Scientist: The starting design is an antibody Fv against a DUF3297 family protein from Comamonadaceae.

Target: MNETTPFPPLPDHLSIDQRSPFHVAAVFEHDVGIRLNDKERLDVAEYCISEGWVKVPAGKTLDRKGNPLLIKLKGKVEAFYL

Starting design: VH: EVQLLESGGGLVQPGGSLRLSCAASGFSVISFSMAWVRQAPGKGLEWVSLLRGKTGETYYADSVKGRFTISRDNSKNTLFLQMNRLRVEDTAVYFCVRRDNKFSGSFGLWGRGTLVTVSS VL: DIQMTQSPSTLSASVGDRVTMTCRASQTIELLLAWYQQKPGKAPKLLIYQTSMLQSGIPSRFSGSGSGTEFTLTISSLQPDDVATYYCQQYYDGYTFGLGTKVEIK

Backbone model:
């Protein structure tokens, strides 16, 4: 049985956070890749193509729940299905 | 509901061939990167191969290049690993895995594994 | 080729203890590290991805930290259900697992 869903168009702005207004559940039924300045990143939590940024974990900084704080990195952003 | 089920393991002589299957349910194999990870008895984990979902691009560990082929049948929603010229060191439990869809390369979904024993 | 070194190989602790284990990469892997739990006869289970992100359904007593080449997995209060082998895995360049840390209860 094939349980495929369509590949929806990738939005200009997308977040992995289910509580974000930029979360699009249908997109996450697929594997999504992100490049920043032509280099693939595997740590992106949110992107905006038109504004040219991604949000990634800060690494060393955690909030009170132990989640990384996010920082914005600017550049050329591409999103694609893997 | 979302699961992976491997089959096709067994006993085979060195130099022989075996094809492993992995039936996916609850999602489509073209929507995610799929991979094989193996574990020799009493040993750690070793990534073997990966097949990208949409692009179909394939990747192999150096230890299996030229001998193993990863593939899929989209109509059956099934991933395969064709293993040729098997060696004793290929003896392992082979896990079918799906790469996570959280913009990461981690493996969030694992099958139960299928045992391949290469022995005279 | 990125090698992952885990220590200790075996760790014994009492129920309720804070348990910490380490994973070191042979070169920087930024934050691209995952932790897995494996019980005998079972498939590994993803605990943590991107160094510190807790996978859905995993108890909050598990936490991860680190960056670059040095990473830790912490269990804040060891439970009997946590007896297992723990593997780290980099996904910066290819996929390489550590050899594991076996956690036991005294």
């Amino acid at each position: 049985m094939n349980e495929t869903t369509p590949f929806p168009p990738l939005p200009d702005h997308l977040s992995i956070d289910q509580r974000s207004p930029f979360h699009v559940a249908a997109v996450f039924e697929h594997d999504v890749g992100i490049r920043l300045n032509d280099k693939e990143r595997l740590d992106v939590a949110e992107y905006c193509i038109s504004e040219g940024w991604v949000k990634v974990p800060a690494g060393k900084t955690l909030d009170r729940k132990g989640n990384p704080l996010l920082i914005k990195l600017k550049g050329k952003v591409e999103a694609f299905y893997l | 509901e979302v699961q992976l089920l491997e089959s096709g393991g067994g006993l085979v002589q060195p130099g022989g061939s075996l094809r492993l299957s992995c039936a996916a349910s609850g999602f489509s194999v073209i929507s995610f990167s799929m991979a094989w990870v193996r574990q020799a008895p009493g040993k750690g984990l070793e990534w073997v191969s990966l097949l990208r979902g949409k692009t179909g691009e394939t990747y192999y560990a150096d230890s299996v290049k030229g001998r193993f082929t990863i593939s899929r049948d989209n109509s059956k929603n099934t991933l395969f690993l064709q293993m040729n010229r098997l060696r004793v060191e290929d003896t392992a439990v082979y896990f079918c895995v799906r790469r996570d869809n959280k913009f990461s390369g981690s493996f969030g979904l694992w099958g139960r594994g299928t045992l391949v024993t290469v022995s005279s | 080729d990125i090698q992952m070194t885990q220590s200790p190989s075996t760790l014994s602790a009492s129920v309720g203890d804070r348990v910490t284990m380490t994973c070191r990469a042979s070169q920087t892997i930024e934050l691209l590290l995952a932790w897995y739990q494996q019980k005998p006869g079972k498939a590994p289970k993803l605990l943590i991805y991107q160094t510190s992100m807790l996978q859905s359904g995993i108890p909050s007593r598990f936490s991860g930290s680190g960056s670059g080449t040095e990473f830790t997995l912490t269990i804040s209060s060891l439970q009997p259900d946590d007896v297992a082998t723990y593997y780290c895995q980099q996904y910066y360049d290819g996929y390489t697992f550590g050899l594991g840390t076996k956690v036991e209860i005294k």

Numbering runs sequentially along each chain, not by an antibody scheme. How does it sit?

Colleague: Heavy-chain CDR-H1 lies along target Glu29 to Asp31, CDR-H2 meets the terminal Leu82, and Phe103 of CDR-H3 nestles among hydrophobic side chains. The light chain covers target Leu42, Asp43 and Pro57. All structures and binding effects here are computed, not measured.

Scientist: Heavy-chain Asn101, in CDR-H3, hydrogen-bonds to the backbone of target Phe28. What is the binding consequence of Asn101Gln?

Colleague: Predicted binding is essentially unaltered. The longer amide loses that bond and only grazes target Phe28 and His30, so the bond seems dispensable.

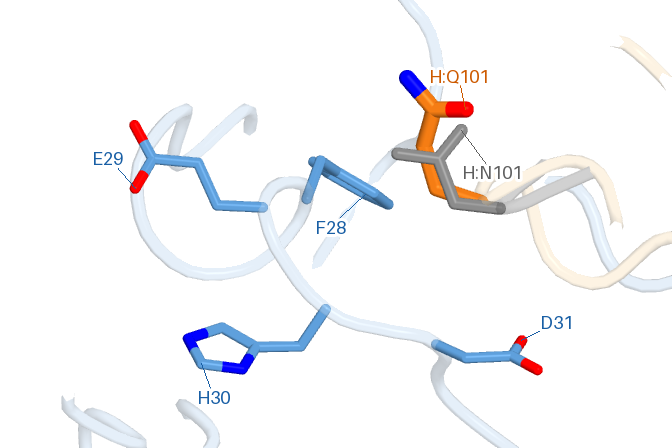
Heavy-chain Asn101Gln near target Phe28 and His30, with the old side chain gray, the new one orange and target residues blue. Throughout, dashed lines are the polar contacts of just the one model drawn; the text follows the consensus of the predictions, so the two can differ.

Scientist: Heavy-chain Arg99, in the same loop, forms a salt bridge with target Asp31. Is binding worse or better with Arg99Glu?

Colleague: Worse, by prediction. The mutant has no reliable placement, but an acid facing Asp31 would presumably turn attraction into repulsion.

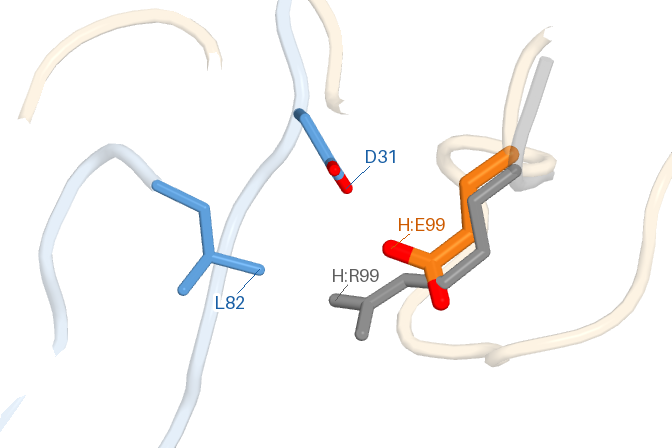
Heavy-chain Arg99Glu with target Asp31 and Leu82.

Scientist: Light-chain Ser52, in CDR-L2, brushes target Leu62 and Pro68. How would you classify Ser52Asp?

Colleague: Modelled binding is about unchanged. Aspartate rests against Pro68 without an apparent gain, so we keep serine.

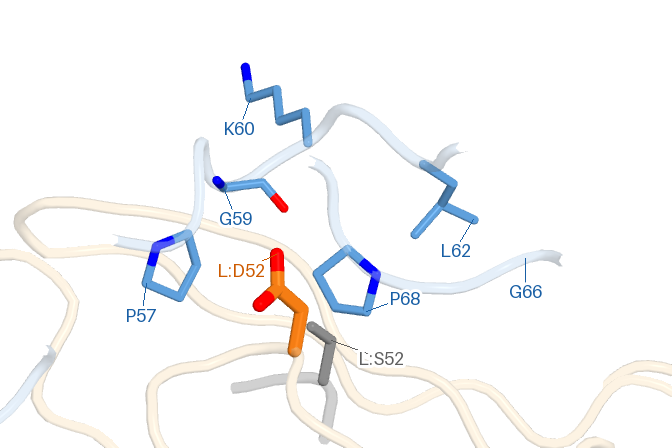
Light-chain Ser52Asp near target Leu62 and Pro68.

Scientist: Heavy-chain Ser31, in CDR-H1, hydrogen-bonds to target His30 and pairs backbones with Asp31. Briefly, Ser31Ala and binding?

Colleague: No clear predicted effect. Alanine keeps the backbone pairing and still leans on His30, while the hydroxyl's bond goes, as does a salt bridge from heavy-chain Arg52 to target Glu40. Neither looks essential.

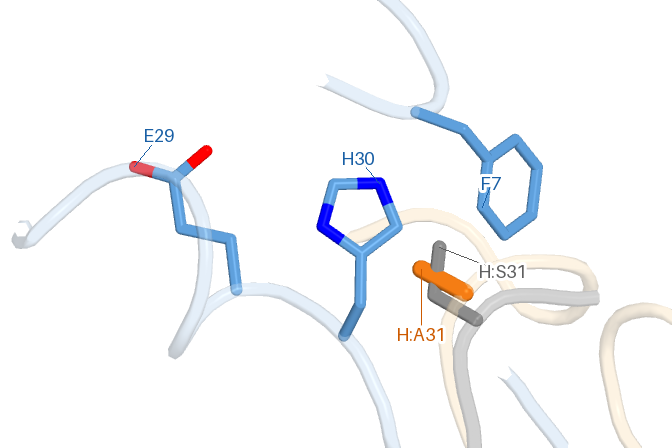
Heavy-chain Ser31Ala beside target Glu29 and His30.

Scientist: Heavy-chain Phe32 lies against target Glu29 and His30. Does Phe32Ile favour or disfavour binding?

Colleague: It favours predicted binding and becomes the running best. Isoleucine contacts His30 and Asp31, heavy-chain Ser31 rearranges its bonds, and heavy-chain Lys54 and Asn101 settle against target Tyr81 and Phe28. A smaller hydrophobe may let the loops seat more closely.

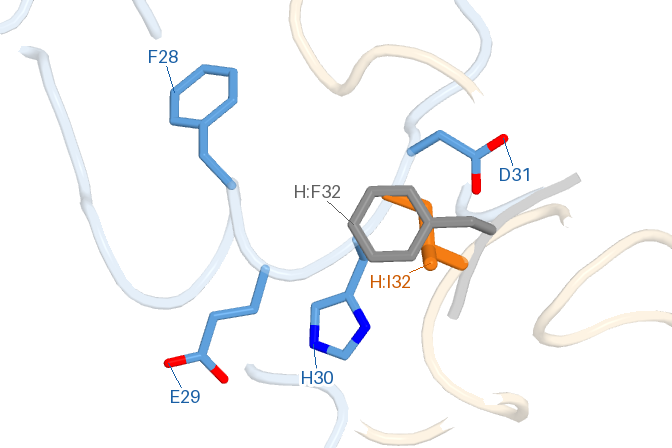
Heavy-chain Phe32Ile with target Glu29, His30 and Asp31.

Scientist: In that design, light-chain Leu31 of CDR-L1 touches target Gly59. What follows from Leu31Asn?

Colleague: Reduced binding is predicted. Asparagine only skims target Asp43 and Pro57, and light-chain Gln50 loses contact with Pro57. Burying an amide without hydrogen-bond partners could explain the cost.

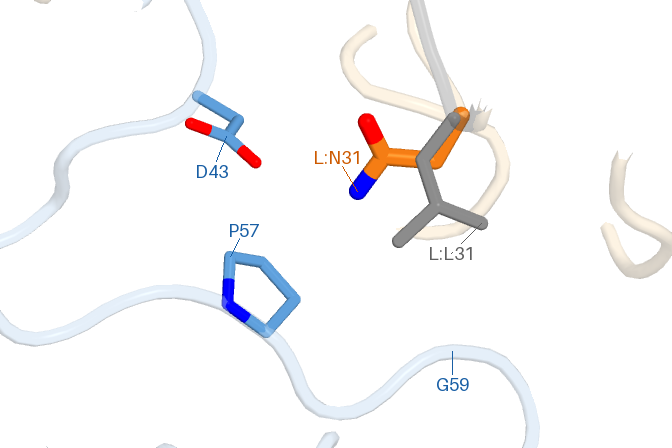
Light-chain Leu31Asn near target Asp43, Pro57 and Gly59.

Scientist: Light-chain Gln50, in CDR-L2, sits against target Asp43 and Pro57. Worse or better with Gln50His?

Colleague: Worse in the model. Histidine keeps Asp43 and bonds to the Leu42 backbone, but leaves Pro57. Heavy-chain backbone bonds to target Asp31 and Leu82 also disappear, so the ring may shift the whole fit.

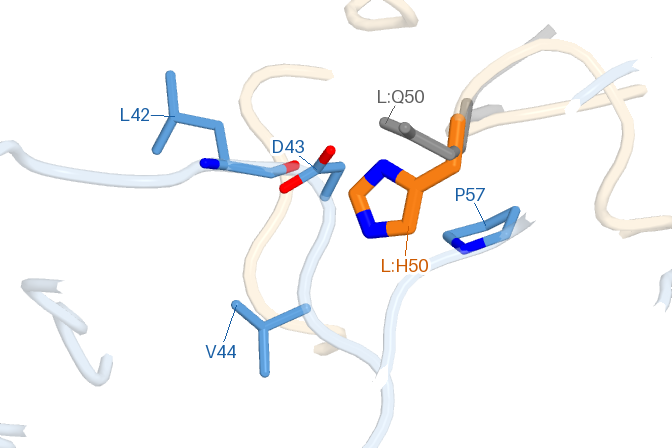
Light-chain Gln50His with target Leu42, Asp43 and Pro57.

Scientist: Heavy-chain Ile32 contacts target His30 and Asp31. Does Ile32Thr increase binding, decrease it or leave it unchanged?

Colleague: Computed binding decreases. Threonine hardly reaches Asp31, and heavy-chain Ser33 loses its backbone bond there. With phenylalanine also behind isoleucine, this spot seems to suit a medium-sized hydrophobe.

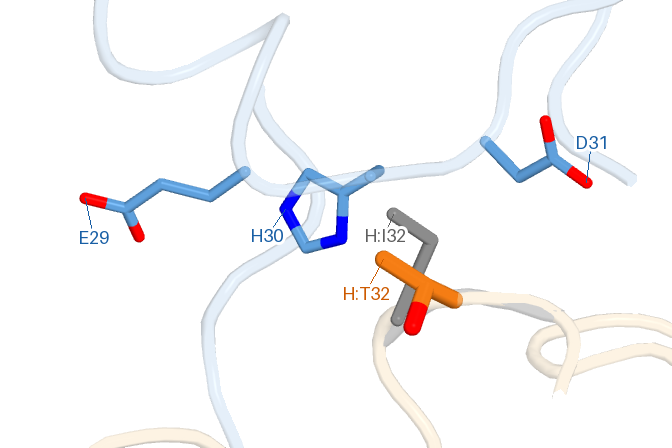
Heavy-chain Ile32Thr beside target His30 and Asp31.

Scientist: Light-chain Leu32, in CDR-L1, presses against target Leu42 and Asp43. What about Leu32Ala?

Colleague: It improves predicted binding and joins heavy-chain Phe32Ile in the running best. Alanine only brushes Leu42, but light-chain Leu31 moves from target Gly59 to Asp43 and Pro57, and heavy-chain Phe103 reaches target Ala45. Removing bulk probably gives its neighbours room.

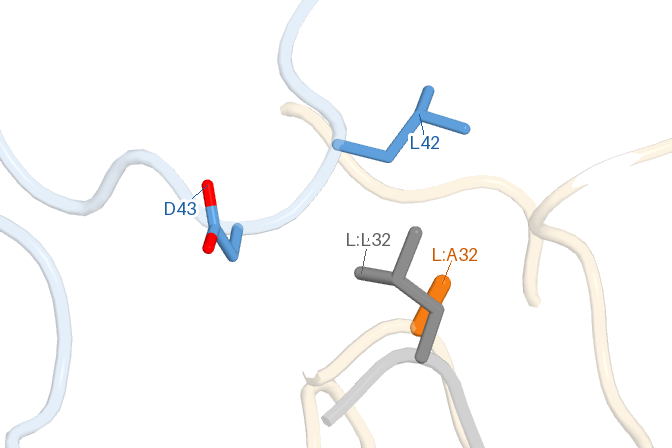
Light-chain Leu32Ala with target Leu42 and Asp43.

Scientist: Heavy-chain Phe27, in CDR-H1, has no lasting target contact. Is Phe27Leu favourable or unfavourable?

Colleague: Unfavourable for predicted binding. Leucine makes no lasting contact either, so the interface doesn't explain it. The ring may support the loop from within.

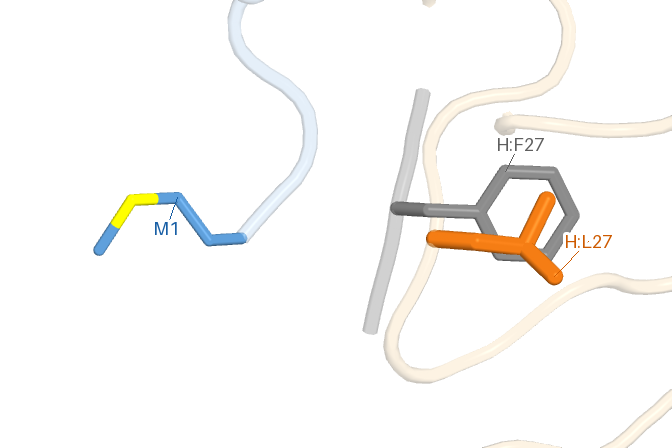
Heavy-chain Phe27Leu with target Met1.

Scientist: Heavy-chain Lys54, in CDR-H2, lies against target Phe7 and Tyr81 and pairs backbones with Leu82. How would you summarise Lys54Ser?

Colleague: Greatly reduced binding is predicted, and no dependable pose emerges. Serine is probably too short to replace lysine's hydrocarbon stretch against those rings. It also lacks a positive charge, which may matter near the target's C-terminus.

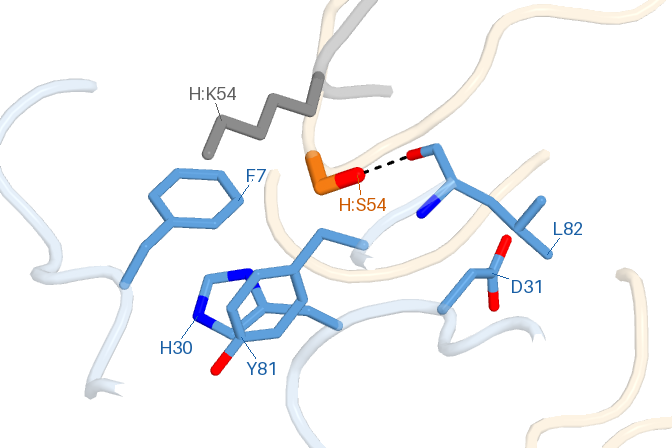
Heavy-chain Lys54Ser with target Phe7, Tyr81 and Leu82.

Scientist: Light-chain Ser52 now rests on target Pro68. Is binding worse or better with Ser52Arg?

Colleague: It is expected to be worse, although arginine keeps Pro68 and bonds to the backbones of target Ala58, Gly59 and Thr61. Since aspartate was tolerated, the cost may lie in pinning down a long side chain or bringing positive charge near target Lys60.

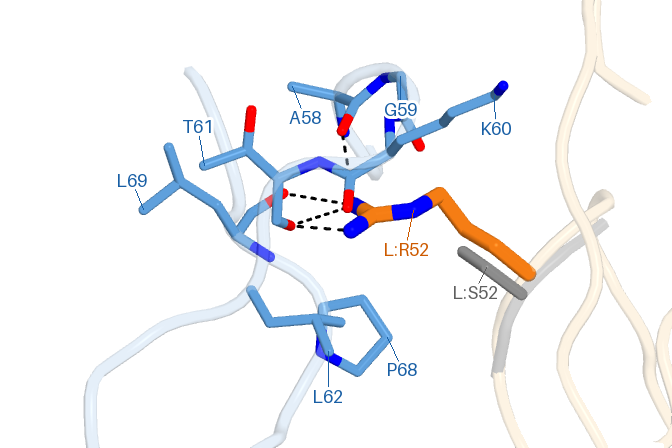
Light-chain Ser52Arg with target Ala58, Gly59, Thr61 and Pro68.

Scientist: Heavy-chain Ser28, in CDR-H1, grazes target Glu3 and Thr5. How does Ser28Asn classify?

Colleague: About unchanged in predicted binding. Asparagine finds no stable partner, suggesting that this edge contributes little. Serine stays.

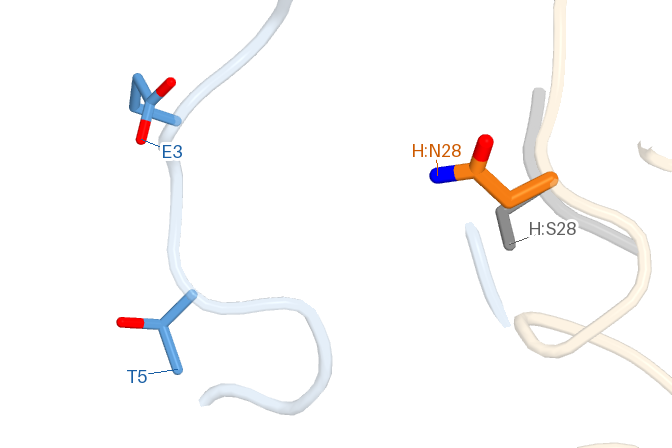
Heavy-chain Ser28Asn near target Glu3 and Thr5.

Scientist: Heavy-chain Lys102, in CDR-H3, leans on target Ile16. Briefly, Lys102Tyr?

Colleague: It impairs modelled binding. Tyrosine still touches Ile16, and the contacts give no clear reason for the decline.

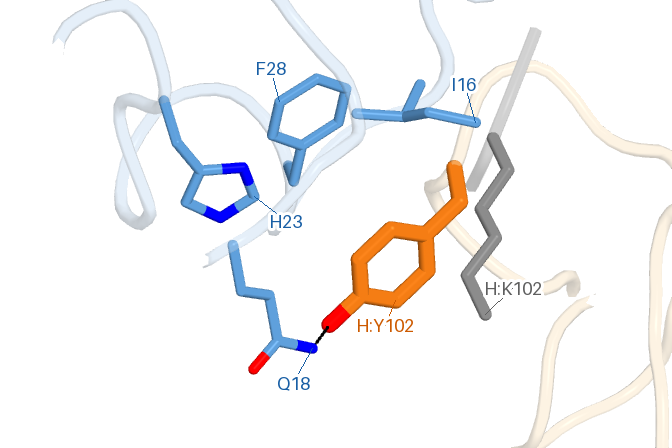
Heavy-chain Lys102Tyr beside target Ile16.

Scientist: Heavy-chain Gly53, in CDR-H2, makes only glancing contact with target Leu82. Does Gly53Pro help or hinder?

Colleague: It hinders predicted binding. Proline touches target Asp31 and Leu82, but heavy-chain Ile32 loses Asp31, and Ser31 beside it switches backbone partners. Proline's rigid ring may distort the turn or crowd CDR-H1.

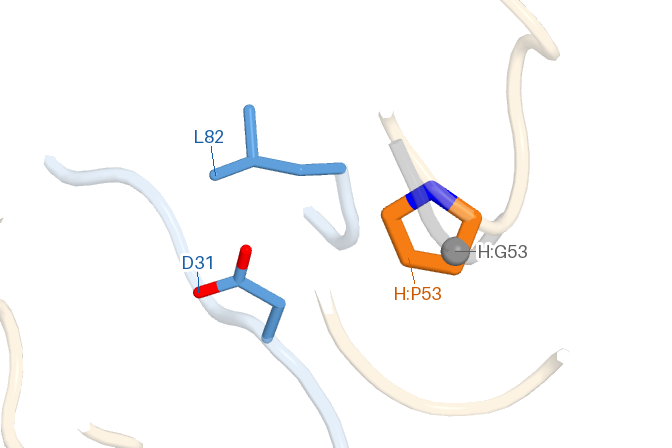
Heavy-chain Gly53Pro with target Asp31 and Leu82.

Scientist: Light-chain Leu31, now next to Ala32, contacts target Asp43 and Pro57. What is the consequence of Leu31Asn here?

Colleague: Enhanced binding is predicted, making this mutant the running best. Asparagine hydrogen-bonds to Asp43 through both side chain and backbone, and also to the Pro57 backbone. Light-chain Glu30 gains contact with target Arg41. The same swap was unfavourable beside Leu32, and only Leu32Ala separates the two backgrounds, so alanine probably lets the amide reach its partners.

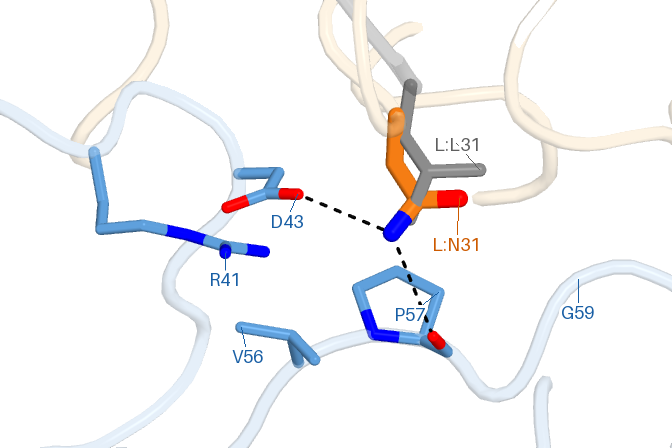
Light-chain Leu31Asn with target Arg41, Asp43 and Pro57.

Scientist: Light-chain Tyr92, in CDR-L3, lies against target Lys39 and hydrogen-bonds to it. Worse or better with Tyr92Phe?

Colleague: Neither; predicted binding is much the same. Phenylalanine loses the bond and only skims Lys39 and Leu42, so that contact appears to add little. Tyrosine stays.

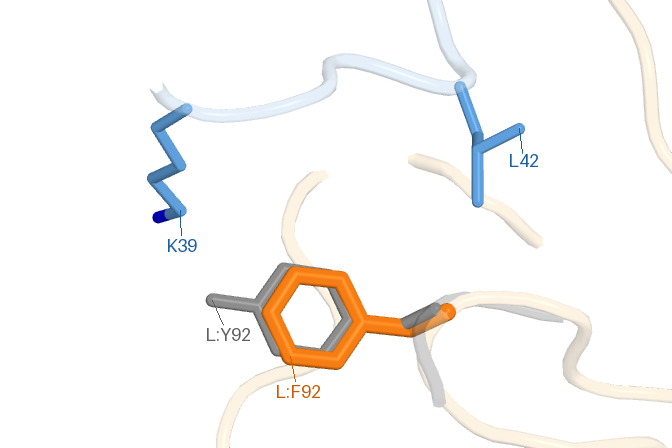
Light-chain Tyr92Phe near target Lys39 and Leu42.

Scientist: Which design comes out best overall?

Colleague: The one with heavy-chain Phe32Ile + light-chain Leu32Ala + light-chain Leu31Asn. It is predicted to bind far better than the start, with a confidently modelled interface.

Final design: VH: EVQLLESGGGLVQPGGSLRLSCAASGFSVISISMAWVRQAPGKGLEWVSLLRGKTGETYYADSVKGRFTISRDNSKNTLFLQMNRLRVEDTAVYFCVRRDNKFSGSFGLWGRGTLVTVSS VL: DIQMTQSPSTLSASVGDRVTMTCRASQTIENALAWYQQKPGKAPKLLIYQTSMLQSGIPSRFSGSGSGTEFTLTISSLQPDDVATYYCQQYYDGYTFGLGTKVEIK

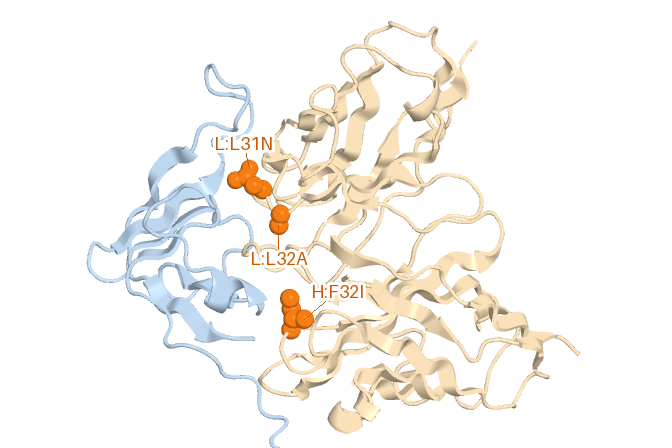
The whole final complex, with the target pale blue, the binder pale orange and side chains that differ from the start as orange spheres.

Scientist: So what does this target want from a binder?

Colleague: On the heavy chain, the predictions favour a medium-sized hydrophobe at 32 against target His30 and Asp31, arginine at 99 facing Asp31, and lysine at 54 along Phe7 and Tyr81. They also favour keeping Phe27, Gly53 and Lys102. Phe103 sits among target Leu14, Ile16, Phe28, Val32, Ile34 and Tyr47 and looks like an anchor, though no swap tests it.

On the light chain, they favour Gln50 and a small residue at 32 together with asparagine at 31, which bonds to target Asp43 and Pro57. Heavy-chain 28, 31 and 101 and light-chain 92 tolerate conservative swaps.

They argue against an acid facing target Asp31, a short side chain at heavy-chain 54, proline at heavy-chain 53, arginine at light-chain 52, and asparagine at light-chain 31 while its neighbour is still leucine.